The target is a DUF2508 family protein from Bacillaceae.

Target sequence: MLLNHQELHEFEYVLKKEMEELRFDLEDHRIDAIVKSVLEERYQIIYRLFCRFAKPCDCRRYLRQKQRN

Starting binder sequence: NELAEAFEETLREVISLVARAISSPKSSKSRKLIMLKGLRRVVKLIARLAERFAKYFTEEEKRRLEELVERAERAIDRAEEILESQ

Predicted structure:
Amino acid sequence: MLLNHQELHEFEYVLKKEMEELRFDLEDHRIDAIVKSVLEERYQIIYRLFCRFAKPCDCRRYLRQKQRN
Amino acid sequence: NELAEAFEETLREVISLVARAISSPKSSKSRKLIMLKGLRRVVKLIARLAERFAKYFTEEEKRRLEELVERAERAIDRAEEILESQ
Repeated sequence: MLLNHQELHEFEYVLKKEMEELRFDLEDHRIDAIVKSVLEERYQIIYRLFCRFAKPCDCRRYLRQKQRN
Repeated sequence: NELAEAFEETLREVISLVARAISSPKSSKSRKLIMLKGLRRVVKLIARLAERFAKYFTEEEKRRLEELVERAERAIDRAEEILESQ
């Protein structure tokens, strides 16, 4: 059974919400650098799952650059 | 089913990361424990999604996903026990 358009949208929405919550934390200056590195790894796991189904434009929207500090 | 396959692959990735996290010589115990907590949250997210979309999975796919969720949670539990015994 293949997911239809509405079901795929629901799935992507859940992952988008999770990535957006992680992004909010990653941009919070109060959070420790070690914790941020763990959040980044978590983000990448979710991002890779998301990109199996997402359109290229959505993949670009949620893409995060490698950390440089 | 493509979705079930993706969840299974993600759960296997988590299990592999658990093993690598505890064996890493560069990472502190504290960082390893924080990593395991984050990986447990990923497992719980996948479990919730698998339940939400279960109506599209075969019984075999449901069984495999349940087994992988349990494996991942046990791997995280064992890794935490190992780290705390050090």

All structures and effects on binding described here are a prediction model's estimates, presumably reasonable but never measured.

The first step makes A6V and T10V in helix 1 of the starting binder, the initial template. A6 rests against target R52 and F53, while T10 only grazes target I45 and L49. Predicted binding is weaker, and the template stays. V6 trades target F53 for L49, V10 gains nothing, and binder L17 loses target I45. The branched valine may fit poorly where alanine sat, although the two mutations cannot be separated.

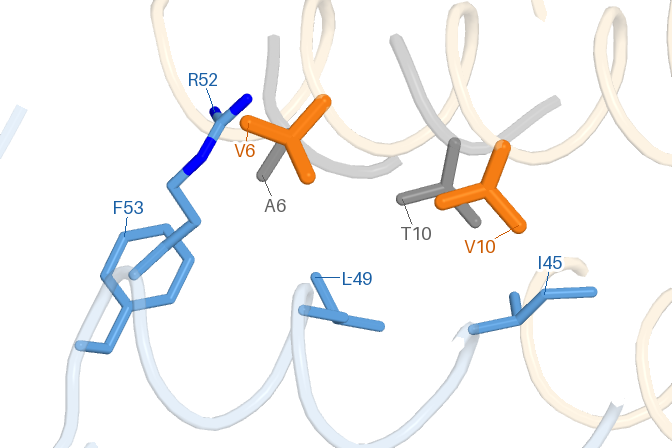
A6V and T10V near target I45, L49, R52 and F53, with old side chains gray, new ones orange and target residues blue. Throughout, dashed lines are the polar contacts of just the one model drawn; only those that persist from model to model count as bonds in the text.

Step 2 combines L17H in helix 1 with Y56F in the loop after helix 2. L17 contacts target I45; Y56 lies against target M1 and E7, hydrogen bonding to the latter. The pair is predicted to strengthen binding and enters the template. H17 only brushes target E41 and I45, while F56 gives up the hydrogen bond, keeps both neighbors and adds target L3. A ring without the hydroxyl may better suit the target's nonpolar N-terminal residues.

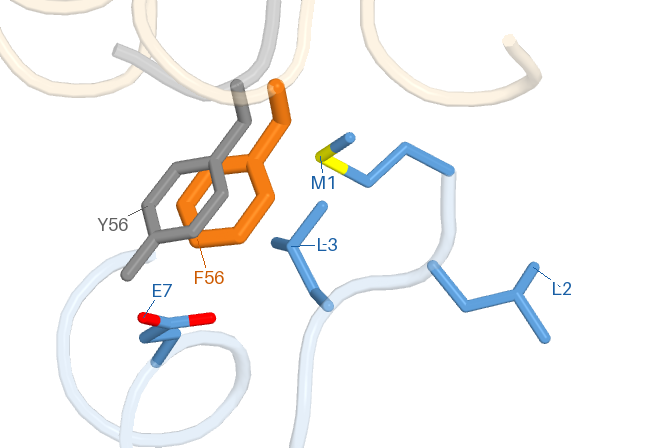
Y56F beside target M1, L2, L3 and E7.

Step 3 makes E9D in helix 1 and M35Q in helix 2. E9 forms a salt bridge with target R52, and M35 lies against target V38 and E41. The result is a better predicted binder and becomes the template. D9 keeps the bridge, and both Q35 and binder H17 now hydrogen bond to target E41. At target E10, binder R52 gains a salt bridge as binder F53 loses contact. Giving the target's E41 carboxylate polar partners plausibly contributes to the gain.

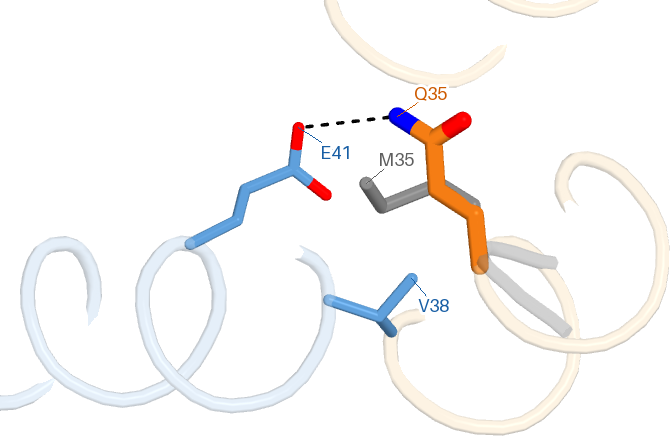
M35Q with target V38 and E41.

Step 4 pairs A6W with R41E in helix 2. A6 touches target R52 and F53, and binder R41 sits against the similarly charged target R42. Predicted binding is much weaker, so neither mutation is kept. Both new residues retain their neighbors and binder D9 draws against target R52, but binder L3 loses target F53. The bulky indole may disturb nearby packing, outweighing any relief of repulsion, though the charge reversal could itself be costly.

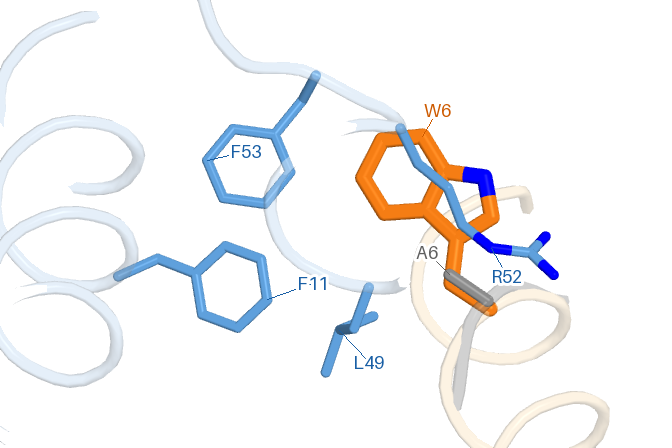
A6W among target F11, L49, R52 and F53.

Step 5 introduces E13W in helix 1 and L39W in helix 2. E13 contacts target I45 and forms a salt bridge with target R48; L39 scarcely reaches target E41 and I45. This is a far poorer predicted binder and is discarded. Both tryptophans meet target E41, W39 with a hydrogen bond, but the bridge disappears and binder H17 loses its hold on target E41 and I45. The large rings appear to displace more useful polar interactions.

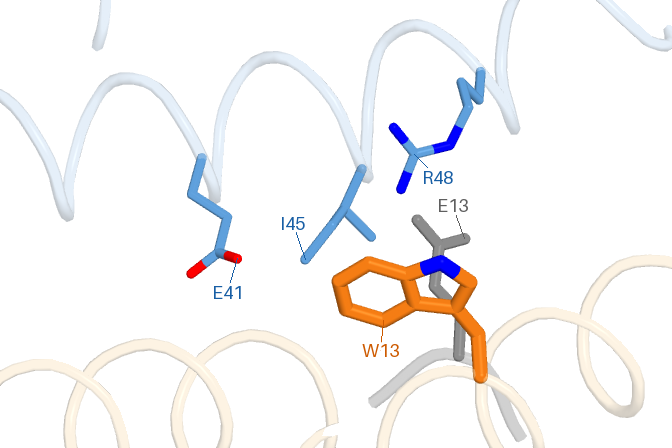
E13W with target E41, I45 and R48.

Step 6 makes E2Q in the N-terminal loop and F7W in helix 1. E2 touches target F53, and F7 nestles against target F11 and L49. The mutations are predicted to weaken binding greatly and are dropped. Q2 only grazes target L2, W7 keeps the same partners, and binder E13 loses target I45. The larger ring may shift helix 1, though the contacts alone hardly explain so large a loss.

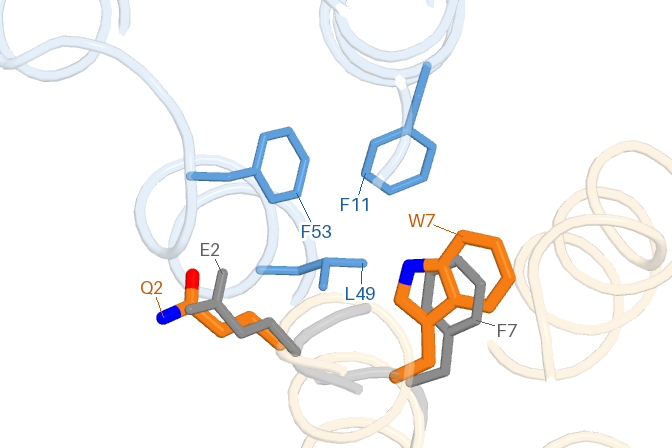
F7W and E2Q near target F11, L49 and F53.

Step 7 combines H17V with the loop mutation F57W. H17 hydrogen bonds to target E41 and also contacts target I45, whereas F57 has no lasting target contact. Predicted binding is weaker, leaving the template as it is. V17 makes only marginal contact with target E41, and W57 remains unengaged. The likely cost is that valine is short and has no side-chain hydrogen bond donor.

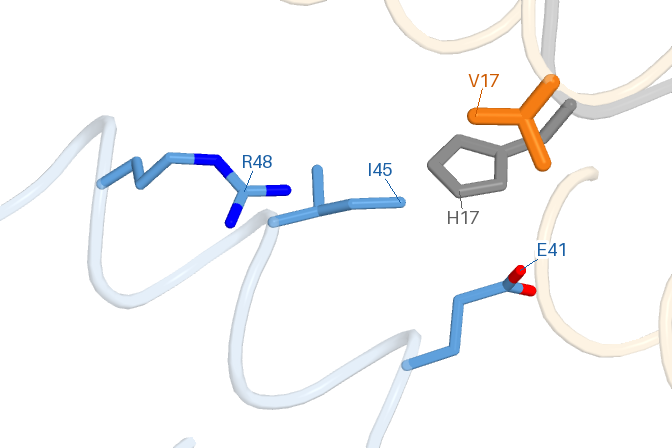
H17V beside target E41, I45 and R48.

Step 8 makes E2Q together with E5R in helix 1. E2 lies against target F53, and E5 is at the fringe of target R52. Predicted binding is essentially unchanged, and the template is retained. Q2 and R5 keep those same contacts, suggesting that charge matters little at this edge. The tolerance of E2Q here also points to F7W as the likelier cause of the loss in step 6.

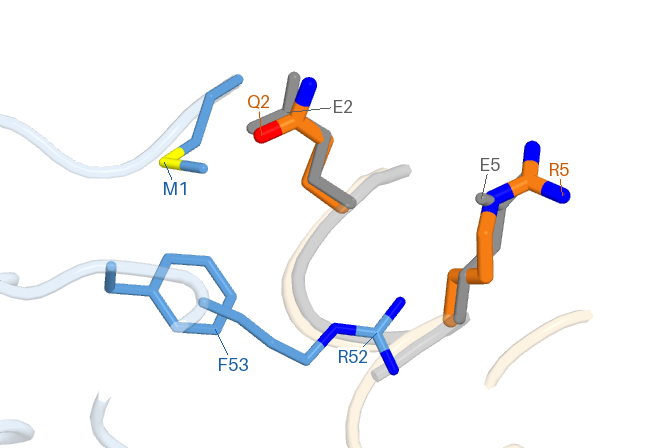
E2Q and E5R with target M1, R52 and F53.

Step 9 makes V42A in helix 2 and K55R in the following loop. V42 leans on target R42, and K55 forms a salt bridge with target E7. The variant is a much poorer predicted binder and is set aside. R55 preserves the bridge, but A42 has no stable target contact. Lost packing at binder position 42 is the simplest explanation, and a new contact between binder V14 and target I45 evidently does not compensate.

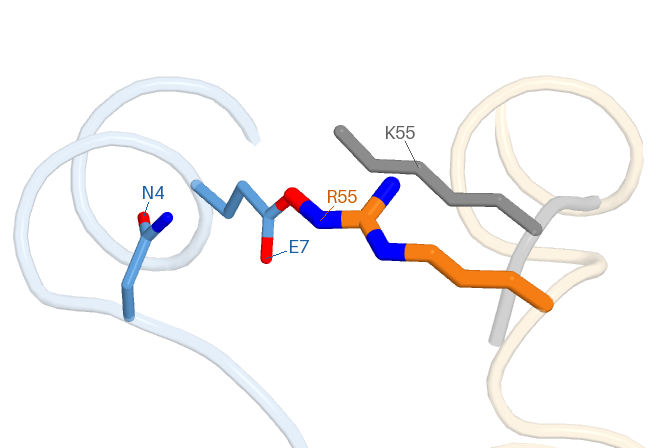
K55R near target N4 and E7.

Step 10 brings T10S and Q35E. T10 lightly touches target I45 and L49, while Q35 contacts target V38 and hydrogen bonds to target E41. The pair is predicted to weaken binding and is not kept. S10 only brushes target L49. E35 keeps its neighbors but replaces the hydrogen bond with a negative charge beside target E41, so repulsion is a probable cause.

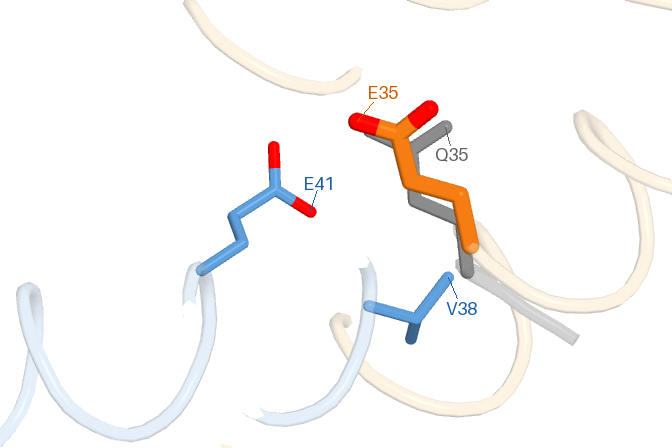
Q35E beside target V38 and E41.

Step 11 makes F53W in helix 2 and F56H in the adjoining loop. Binder F53 contacts target E7 and F11, and F56 contacts target M1 and E7. Predicted binding stays about level, so the template stands. W53 spreads onto target L3 and E10 as well, while H56 leaves target M1, touches target L3 and hydrogen bonds to target E7. This region may accept varied aromatic rings, or a gain and a loss may cancel.

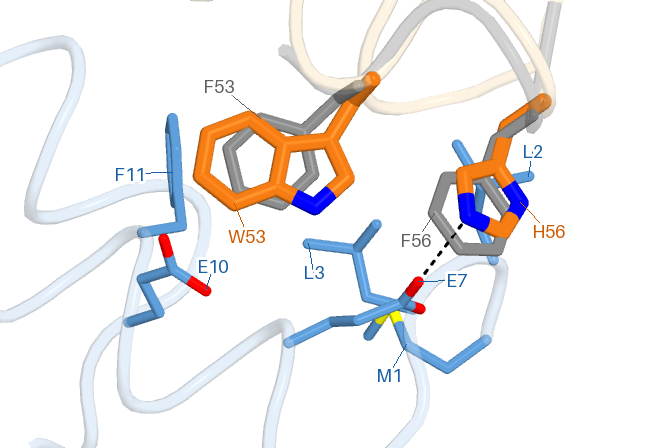
F53W and F56H among target M1, L2, L3, E7, E10 and F11.

Step 12 combines H17K with R52H in helix 2. H17 touches target I45 and hydrogen bonds to target E41; binder R52 forms a salt bridge with target E10. The variant is a comparable predicted binder and is not adopted. K17 forms a salt bridge with target E41 but approaches the positive target R48, and H52 scarcely reaches target E10. The new bridge may be offset by that repulsion and the lost bridge.

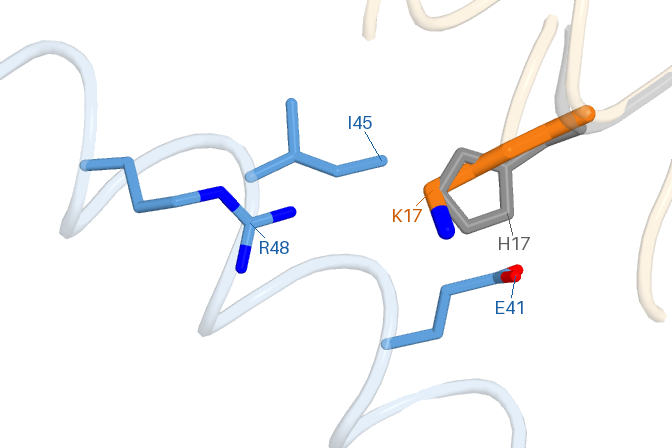
H17K with target E41, I45 and R48.

Step 13 introduces T10M and K55H. T10 skims target I45 and L49, and K55 pairs with the charge of target E7. Predicted binding is far weaker, and both mutations are discarded. M10 now sits firmly against target I45 and L49, but binder E13 loses target I45, and H55 forms no salt bridge. The missing bridge, crowding by methionine, or both could be responsible.

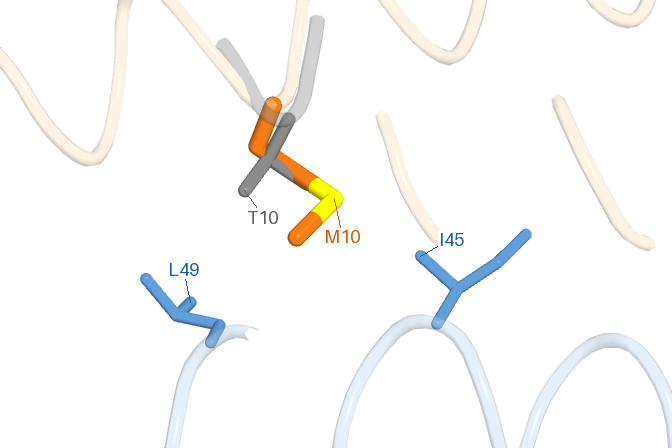
T10M beside target I45 and L49.

Step 14 makes E2V and A6Q. Both original residues touch target F53, and A6 also meets target R52. These mutations are predicted to weaken binding sharply, so the template is unchanged. V2 keeps its contact, and Q6 adds a hydrogen bond to target R52, which loses its salt bridge with binder D9. Glutamine may compete for the arginine or simply be too large for the site.

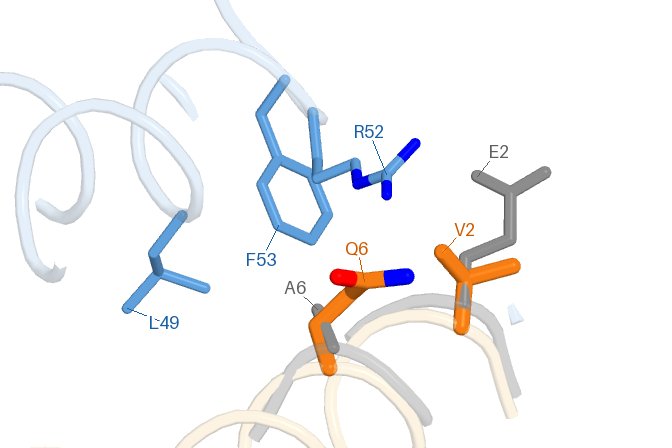
A6Q and E2V near target L49, R52 and F53.

Step 15 pairs A6Q with F57W, replacing the alanine against target R52 and F53 and a loop residue with no steady partner. A far poorer predicted binder results and is dropped. Q6 hydrogen bonds to target R52 but loses target F53, W57 makes no lasting contact, and binder E13 loses target I45. The binder's D9 bridge survives here, so excess bulk better explains the losses with valine, tryptophan and glutamine at position 6, although none is tested alone.

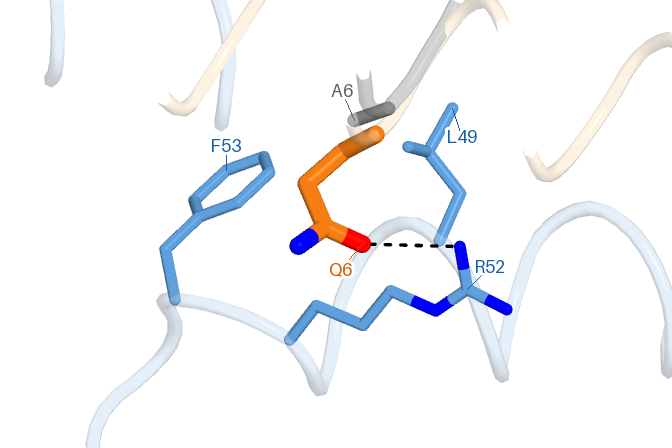
A6Q with target L49, R52 and F53.

Step 16 makes G38S in helix 2 and F57L. G38 hardly reaches target R42, and F57 has no stable target contact. Predicted binding is stronger, and both mutations join the template. S38 hydrogen bonds to target R42, while L57 remains unengaged. Binder D9 and F53 settle against target R52 and E10, respectively, and binder F7 loses target L49. The new hydroxyl is the most visible explanation, but an indirect effect of L57 is possible.

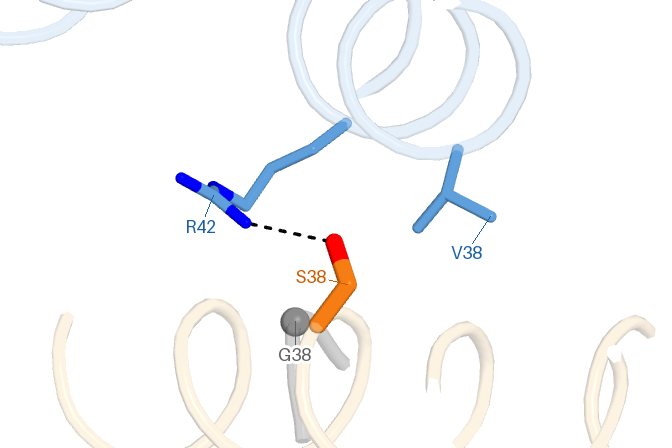
G38S beside target V38 and R42.

Step 17 combines L3Q in helix 1 with Q35K. Binder L3 sits among target L3, F11 and F53, and Q35 hydrogen bonds to target E41. The pair is predicted to weaken binding greatly and is rejected. K35 forms a salt bridge with target E41, but Q3 loses target F11 and binder K55 loses its bridge to target E7. Placing a polar amide in a hydrophobic cluster is a likely cost.

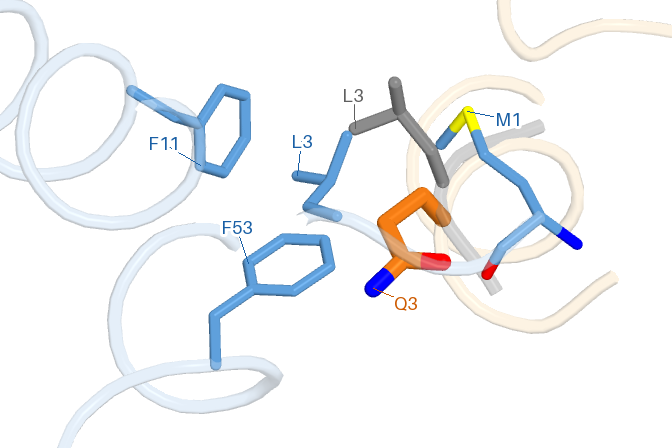
L3Q among target M1, L3, F11 and F53.

Step 18 makes E13W and Q35I. E13 touches target I45 and forms a salt bridge with target R48, while Q35 donates a hydrogen bond to target E41. Predicted binding is much weaker, and the template stays. W13 retains only target I45, and I35 merely grazes target V38. As in step 5, removing polar partners from target R48 and E41 probably drives the loss.

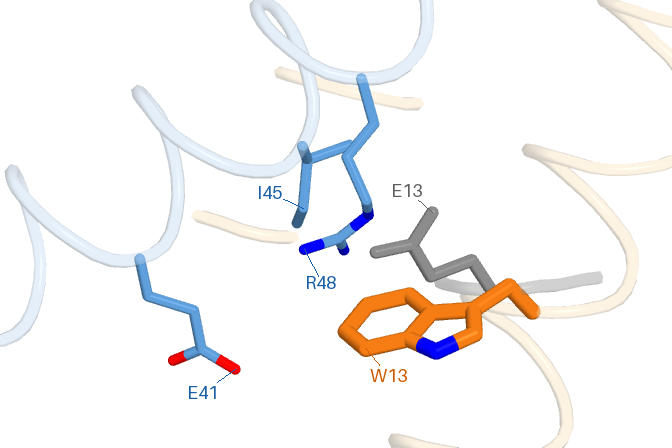
E13W near target E41, I45 and R48.

The best design is the template from step 16, which carries E9D, L17H, M35Q, G38S, Y56F and F57L. It is a far better predicted binder than the start, and its interface is modelled with confidence.

Final binder sequence: NELAEAFEDTLREVISHVARAISSPKSSKSRKLIQLKSLRRVVKLIARLAERFAKFLTEEEKRRLEELVERAERAIDRAEEILESQ

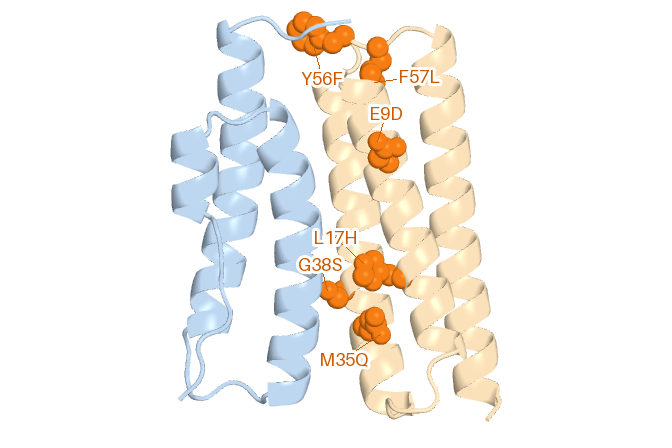
The final complex, with the target pale blue, the binder pale orange and side chains that differ from the start as orange spheres.

The predictions favor a binder that fits the target's hydrophobic surface closely and supplies partners for its charged side chains. Nonpolar binder residues L3, F7, L49, F53 and F56 cover the patch formed by target M1, L3, F11, V14 and F53. Binder I34, V42 and L45 extend the packing to target V38, I45 and I46. Position 6 appears to need a residue as small as alanine against target R52 and F53.

Among polar contacts, the favored design has acidic residues at binder positions 9 and 13 for target R52 and R48, and basic residues at 48, 52 and 55 for target E18, E10 and E7. It offers hydrogen bond donors at 17 and 35 to target E41, an arginine at 31 to target S37, and a small hydroxyl side chain at 38 to target R42. Because mutations come in pairs and some positions are never varied, these individual preferences remain inferences.

The predictions disfavor larger residues at binder position 6, tryptophan at 7 or 13, a polar residue at 3, an acid at 35, a smaller side chain at 42, and loss of the salt bridge at 55. They give little reason to add a contact at the expense of an existing charge pair or a close nonpolar fit.